Minibinder substitutions against 2-amino-thiazoline-4-carboxylic acid hydrolase

The target was 2-amino-thiazoline-4-carboxylic acid hydrolase from Alphaproteobacteria.

Target sequence: MDSDIKLKDELTQKIGVLTRRETEARIIAPFVDALIKTFGKEKITPILEKTVMELARNQGSSLAKEYGSDVSAFLETLKFWTQGGALEIDLLEKSETKLDFNVTRCRYAEMYKALGIQDLGAVLSCNRDAAMIEGFNEGARLDRETTIMGGGECCTFRYTFDNTNEQG

Starting binder: DDDFDDDDFERIQMLMEMMFEMLKEVENVRDKYDPDDEKFREALREVLEEFFADAKEEVGPDFPEEFLEFFEEFLQ

In silico complex, binder last:
């Protein structure tokens, strides 16, 4: 069982997150649309949100096992999301208990908009962020008032880390 | 039909979990093979066919037919 951690996150490291999200969108969107037409958006959207958030939580936990669970470790893992210029970030504050930045350009949002599925993109992508940090460090949380996907000028990422439970 | 019960919820949740698992397999195929290689198309088709067969078995014969028709159209 000594290799299980490596297998869980290899694709994120090799292919990059933007590429995975585009593939996901192109396959998932018609599938989810069919479910919505069959059962209604009010029934389907919460199930999708729950599923995506749990996946993100598990991914955060896997990254923490590999990189550690503090602020510097989390910032290091952001390279997978920024790979290829997928995000342009304006760092505002970094300490042992805070990581604040704005995303000033989000190619994920541009991709979902180009596909005509921004609402689904928020569920498949933006909603992951809060769950991922919870899986990464259970004493950490994300406050984010605006997103580019939601029509804002930037995404306002404000992370708070409670270092009393660093090992999660 | 607007009769959505706990069995429907569980089946749809399982479908979504299976869908995300299938996407991991799609990305494995993209990592292993050149997209222009015939082996890429063969491997991808196999992954998608296996997913749709498993999904149909999981939901059962009483799942809405209009959704089951989607599976046939998706593979075109």
């Amino acid at each position: 069982m000594d290799s299980d951690i490596k297998l869980k996150d290899e694709l994120t490291q090799k292919i990059g997150v933007l590429t995975r999200r585009e593939t996901e969108a192109r396959i998932i969107a018609p599938f989810v649309d069919a479910l919505i037409k069959t059962f209604g958006k009010e029934k389907i959207t919460p199930i999708l949100e729950k599923t995506v958030m749990e996946l993100a939580r598990n991914q955060g936990s896997s990254l923490a096992k590999e990189y550690g669970s503090d602020v510097s470790a989390f910032l290091e893992t952001l390279k997978f999301w920024t790979q290829g210029g997928a995000l342009e970030i304006d760092l505002l504050e970094k300490s042992e208990t805070k990581l604040d930045f704005n995303v000033t350009r989000c190619r994920y949002a541009e991709m979902y908009k180009a596909l005509g599925i921004q609402d689904l993109g928020a569920v498949l992508s933006c909603n992951r962020d809060a769950a991922m940090i919870e899986g990464f460090n259970e004493g950490a949380r994300l406050d984010r008032e605006t997103t580019i996907m939601g029509g804002g000028e930037c995404c306002t990422f404000r992370y708070t880390f409670d270092n009393t439970n660093e090992q999660g | 039909d607007d009769d959505f019960d706990d069995d429907d919820f569980e089946r749809i949740q399982m479908l979504m979990e299976m869908m995300f698992e299938m996407l991991k397999e799609v990305e494995n195929v993209r990592d292993k093979y050149d997209p222009d290689d015939e082996k890429f198309r063969e491997a991808l088709r196999e992954v998608l066919e296996e997913f749709f067969a498993d999904a149909k078995e999981e939901v059962g014969p009483d799942f809405p037919e209009e959704f089951l028709e989607f599976f046939e159209e998706f593979l075109q």

Every structure and outcome described here was computed, and none was measured.

Carrying Phe9Met/Met22Arg, the design was predicted to be a stronger binder than the starting one, and it became the baseline. Both substitutions lay in the binder's first helix. Met9 kept the contact that phenylalanine had made with target Ile47, while Arg22 gave up a marginal touch on target Ile27. A flexible side chain may have fitted better at position 9, or a charge may have suited the peripheral position 22, but neither was tested alone.

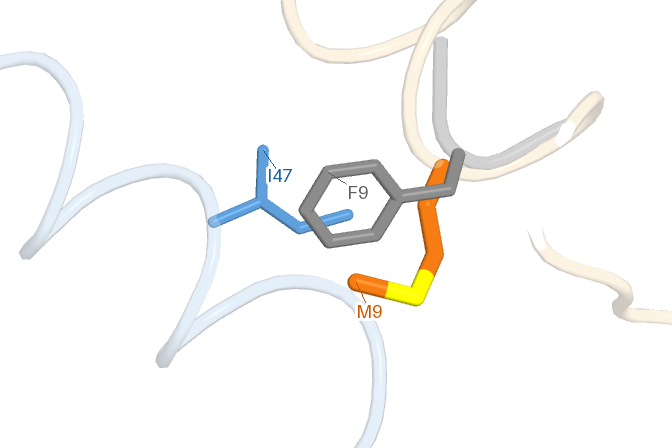
Phe9Met beside target Ile47, with the old side chain in gray, the new one in orange and the target in blue. Throughout, dashed lines are the polar contacts of just the one model drawn; some don't hold up in repeat predictions, and the text doesn't count them.

A computational pass on Phe20Val/Lys24Ala suggested that it hurt binding badly, and the baseline stood. Binder Phe20 had rested against a hydrophobic patch of target Ile28, Leu48, Thr51, Val52 and Leu55, whereas Lys24 had only grazed the target. The mutant could not be placed reliably. Valine was probably too short to fill the space left by the ring.

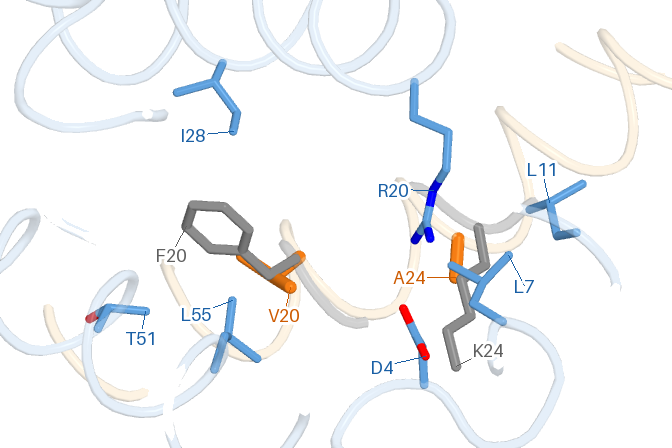
Phe20Val/Lys24Ala, with target residues including Leu11, Arg20, Ile28, Thr51 and Leu55.

The binder bearing Gln13Tyr/Glu17Leu/Met19Ser/Phe20Ser was predicted to engage the target far less tightly than the baseline did, and was dropped. No trustworthy complex emerged. Binder Met19 had covered target Ile27 and Phe31, next to the patch held by Phe20. Two small polar serines likely left this greasy surface bare, outweighing any relief from removing binder Glu17 from beside the like-charged target Glu54.

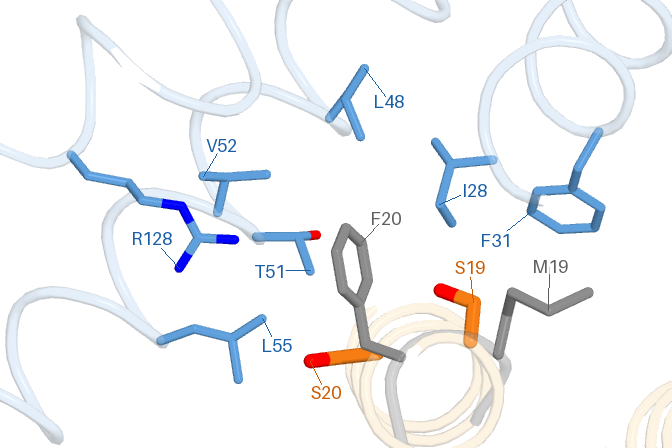
Phe20Ser and Met19Ser laid onto the earlier design's pose, with target Ile28, Phe31, Leu48 and Leu55 among those drawn.

Under Phe4Glu/Lys24Glu/Phe67Tyr/Phe70Tyr, the computed affinity hardly moved, and the baseline was kept. Binder Phe4, in a loop, had touched target Phe39, Lys43 and Ile47, and glutamate made no lasting contact. In the third helix, Tyr67 reached target Pro30 and Phe31, while Tyr70 kept Pro30 but lost Ala34. Binder Met9 and Ile12 picked up target Lys43 and Ile44 respectively, so gains and losses may have cancelled.

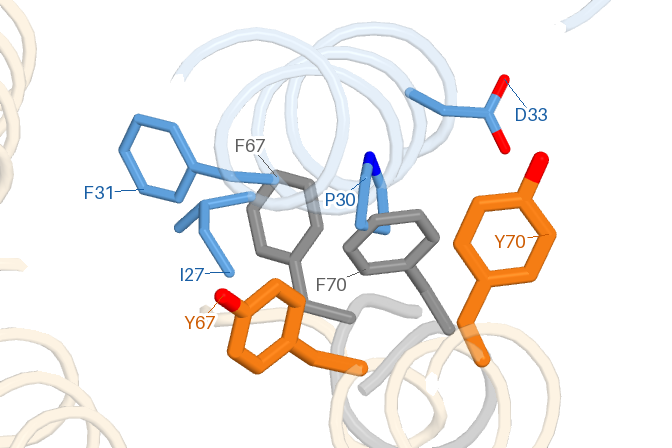
Phe70Tyr and Phe67Tyr near target Ile27, Pro30, Phe31 and Asp33, with the old binder laid onto the new pose.

The prediction was that Glu27Gln strengthened binding, and it was carried forward. Binder Glu27 had formed a salt bridge with target Arg20, but also sat close to the negative target Glu24. Glutamine stayed against Arg20 and Thr23 and hydrogen-bonded to the Arg20 backbone. Nearby, binder Asn28 gained a hydrogen bond to target Gln13, and binder Asp31 traded its salt bridge with target Lys14 for a backbone hydrogen bond. Removing the repulsion was apparently worth more than the ion pairs.

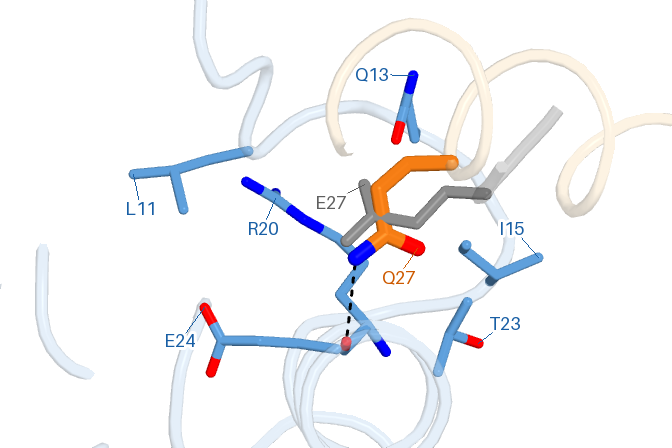
Glu27Gln, with target residues including Gln13, Arg20, Thr23 and Glu24.

With Asp6Pro/Val47Ile made, recognition of the target was expected to improve, and this mutant became the baseline. Neither binder position held a persistent contact before or after. Elsewhere, binder Met9, Ile12 and Phe67 gained packing against target Lys43, Ile44 and Phe31 respectively. The effect was presumably indirect: proline can steady the start of a helix, and isoleucine may have seated the second helix more snugly.

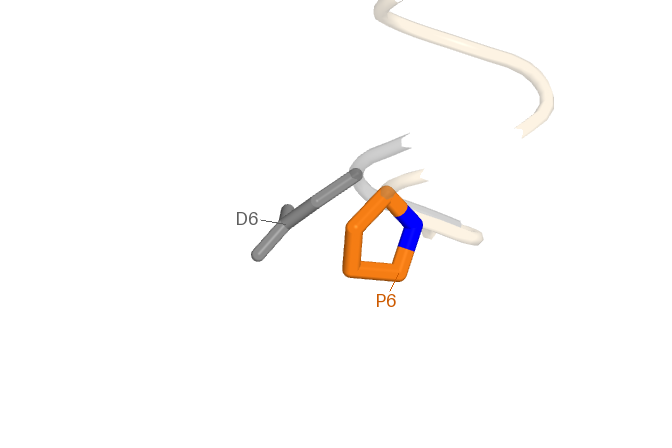
Asp6Pro, with no target residue near enough to draw.

Carrying Ile12Leu/Asp31Ala/Pro64Val/Phe70Lys, the design was modelled as a stronger binder than the baseline and replaced it. Leu12 kept the contacts with target Phe39, Ile44 and Ile47. Ala31 lost the aspartate's hydrogen bonds to the target backbone and lay against nonpolar Leu11 and Ile15. Val64 let go of target Thr38 and Phe39, though binder Phe67 now reached Phe39. Lys70 lay along target Ala34 and Lys37, and binder Phe71 took over the contact with Pro30. This repacking may have helped, but no single substitution could be credited.

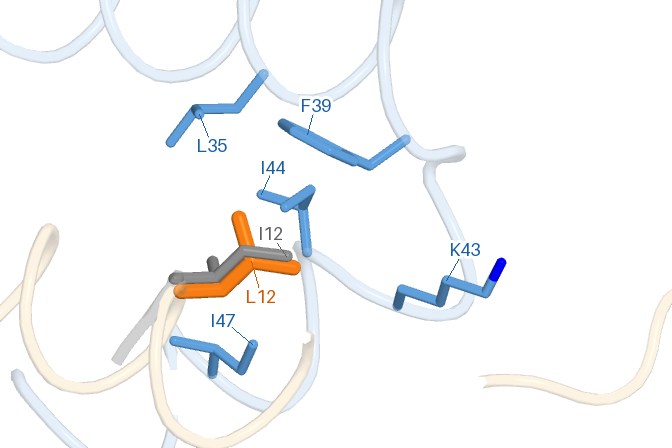
Ile12Leu among target Leu35, Phe39, Lys43, Ile44 and Ile47.

In the modelling, Met19Leu seemed to hurt binding, so methionine stayed. Both side chains sat against target Phe31, and the contacts did not explain the difference. Possibly the unbranched methionine adapted to the ring more easily than the forked leucine.

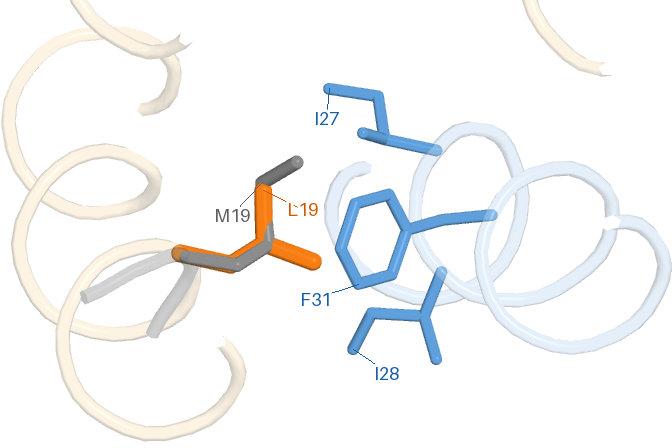
Met19Leu beside target Ile27, Ile28 and Phe31.

The binder bearing Leu44Ile/Glu66Lys was predicted to engage the target more tightly than the baseline did, and both substitutions were kept. Binder Glu66 had only brushed target Thr38 and Phe39, whereas lysine settled against Phe39, plausibly because its long aliphatic stem and positive charge suited an aromatic ring. Ile44 loosened a contact with target Ile27, and binder Phe74 gained one with target Ala34. The two effects were not separated.

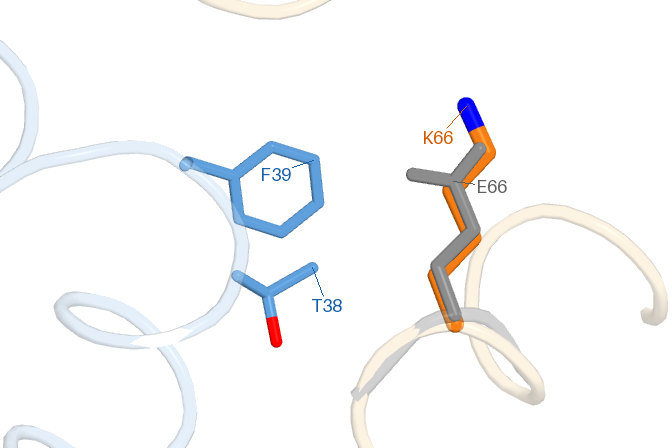
Glu66Lys beside target Thr38 and Phe39.

Under Gln27Glu/Arg30Ile, the predicted affinity moved downward, leaving the baseline in place. Binder Glu27 recovered the salt bridge with target Arg20, but lost the backbone hydrogen bond and again faced target Glu24. Binder Arg30 had spanned target Ile15, Thr19 and Thr23, and the shorter isoleucine reached only Thr23. The result agreed with the earlier preference for glutamine, although both substitutions could have contributed.

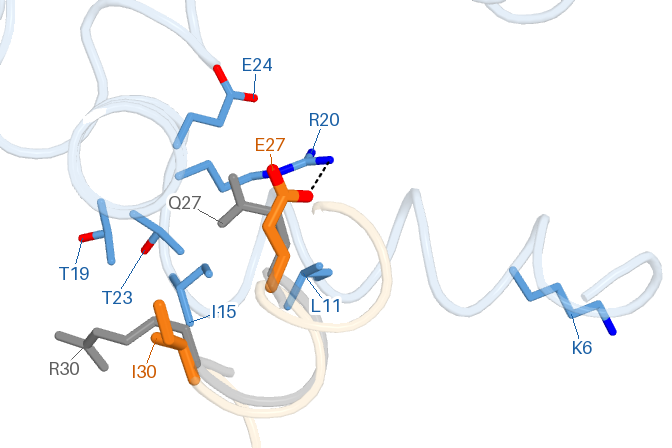
Gln27Glu/Arg30Ile, with target residues including Ile15, Thr19, Arg20, Thr23 and Glu24.

The expectation from modelling was that Lys24His/Val26Asp/Phe63Tyr/Phe71Lys greatly weakened binding, and it was not adopted. Its position on the target was uncertain. In the baseline, binder Val26 had met target Ile27, Phe63 had met Phe39, and Phe71 had covered Pro30 and Phe31. Putting charges at positions 26 and 71, against nonpolar surface, seemed the likeliest cause.

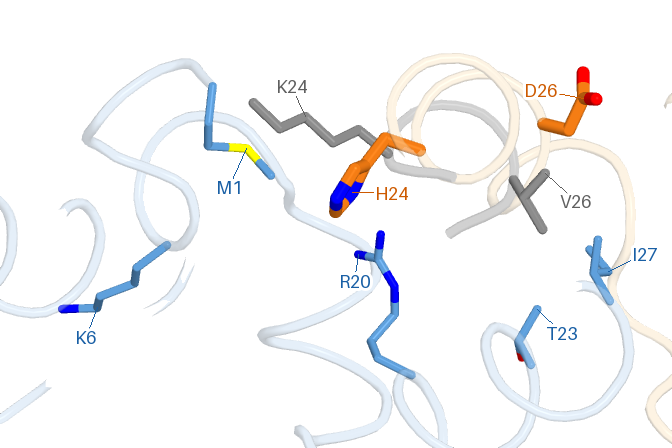
Lys24His and Val26Asp, with target residues including Arg20, Thr23 and Ile27.

With Met19Phe/Lys24Arg/Phe51Met/Phe74Leu made, recognition of the target was predicted to deteriorate sharply, and the baseline held. Leu74 touched the same target residues as before, and position 24 stayed out of contact. The changes centred on target Phe31, which lost binder residues 16 and 51 and gained Leu15 and Phe52, while Phe19 added target Ile27. The bulkier Phe19 and the missing ring at position 51 may have disturbed a close fit.

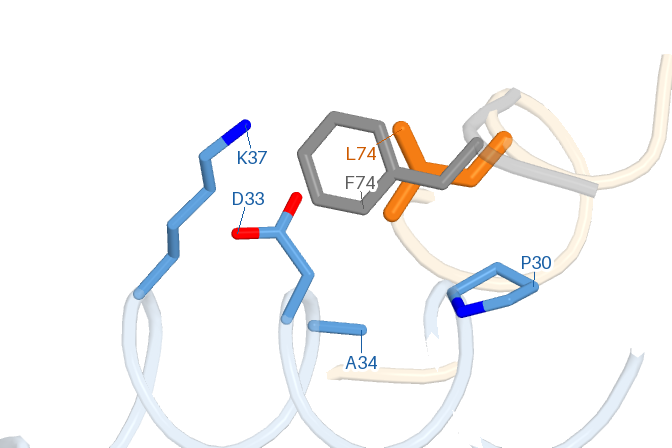
Phe74Leu beside target Pro30, Asp33, Ala34 and Lys37.

Carrying Glu17Lys/Phe20Leu/Lys66Trp/Phe71Tyr, the design was computed to be a far weaker binder than the baseline and was set aside. With no dependable model of the complex, only the old contacts offered clues. Leucine may have underfilled the patch occupied by binder Phe20, Tyr71 may have brought a hydroxyl against target Pro30 and Phe31, and Trp66 may have crowded target Phe39.

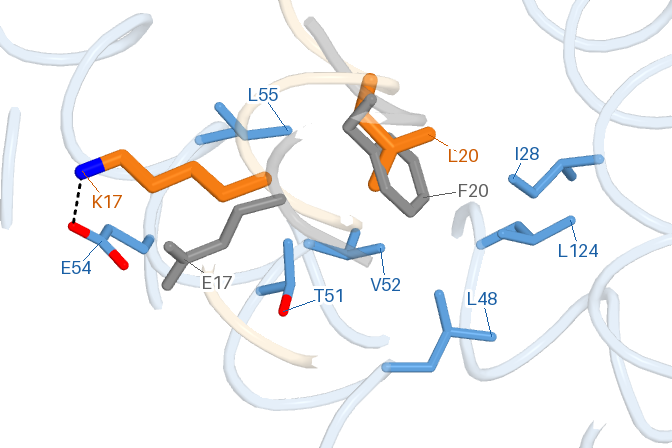
Phe20Leu and Glu17Lys, with target residues including Ile28, Leu48, Thr51, Glu54 and Leu55.

A computational pass on Leu12Trp/Met19Leu/Phe20Tyr/Lys66Tyr indicated that it hurt binding severely, so the baseline was unchanged. Tyr20 lost target Leu48, and Trp12 left target Ile44 and Ile47 for Phe31 and Leu35. Tyr66 hydrogen-bonded to target Asp33, but it and binder Phe63 both came off target Phe39. The large tryptophan may have displaced the third helix, and Met19Leu had already been unfavorable alone.

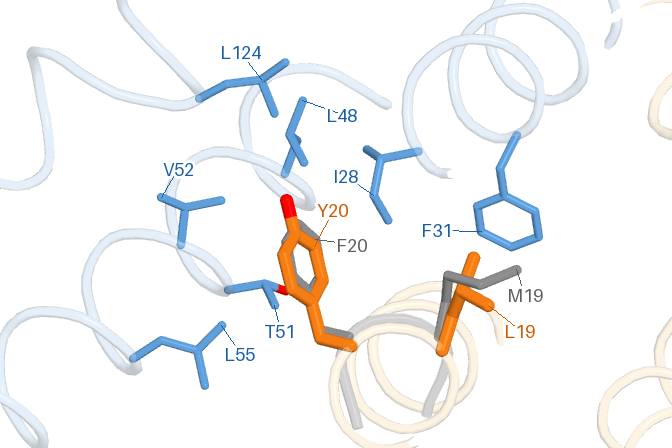
Phe20Tyr and Met19Leu, with target residues including Ile28, Phe31, Leu48 and Val52.

The binder bearing Phe20Ile/Phe51Trp was predicted to engage the target less tightly than the baseline did, and was not kept. Of the patch that binder Phe20 had covered, isoleucine retained only target Thr51. Trp51 still met target Phe31, but binder Val26 lost target Ile27, and binder Phe67 and Phe74 lost target Ala34. Poorer coverage at position 20 was a likely cause, perhaps compounded by the tryptophan's bulk.

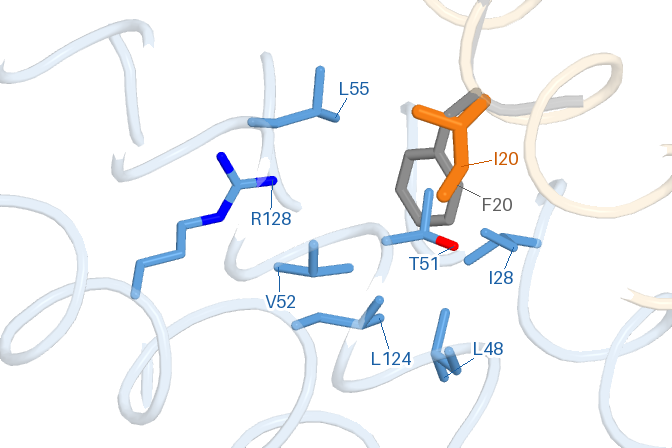
Phe20Ile, with target residues including Ile28, Leu48, Thr51, Val52 and Leu55.

The best design overall carried Asp6Pro/Phe9Met/Ile12Leu/Met22Arg/Glu27Gln/Asp31Ala/Leu44Ile/Val47Ile/Pro64Val/Glu66Lys/Phe70Lys. It was predicted to bind far better than the starting binder, with a confidently modelled interface.

Final binder: DDDFDPDDMERLQMLMEMMFERLKEVQNVRAKYDPDDEKFREAIREILEEFFADAKEEVGPDFVEKFLEKFEEFLQ

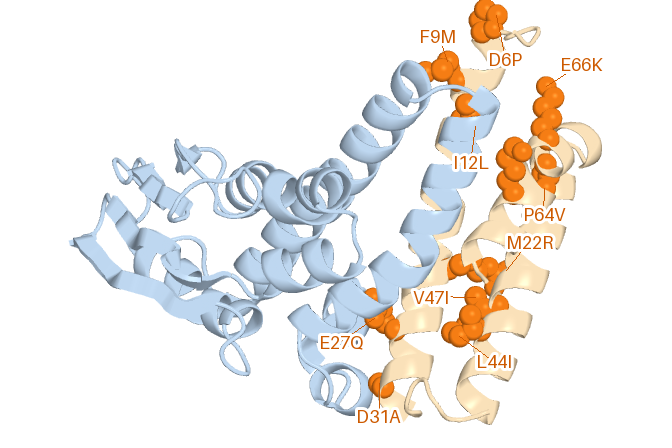
The whole final complex, with the target in pale blue, the binder in pale orange and side chains that differ from the start as orange spheres.

The predictions favored a closely fitted hydrophobic face against the target's helices. On the binder's first helix, Met9, Leu12 and Met16 gathered around target Ile47, Met19 lay on Ile28 and Phe31, and Leu23 and Val26 covered Ile27. Binder Phe20 spanned target Ile28, Leu48, Thr51, Val52 and Leu55, and every mutant replacing it fared worse, though always alongside other substitutions. From the other helices, binder Phe51, Phe63, Phe67, Phe71 and Phe74 covered the target stretch from Pro30 to Phe39.

At the edges, the predictions favored neutral glutamine at binder position 27, near target Glu24, and accommodated long basic side chains at 30, 66 and 70. They argued against glutamate at 27, leucine at 19 and smaller or hydroxyl-bearing side chains at 20. Less certainly, because these appeared only in combinations, they also disfavored charges at 26 and 71 and bulky rings at 12 and 19.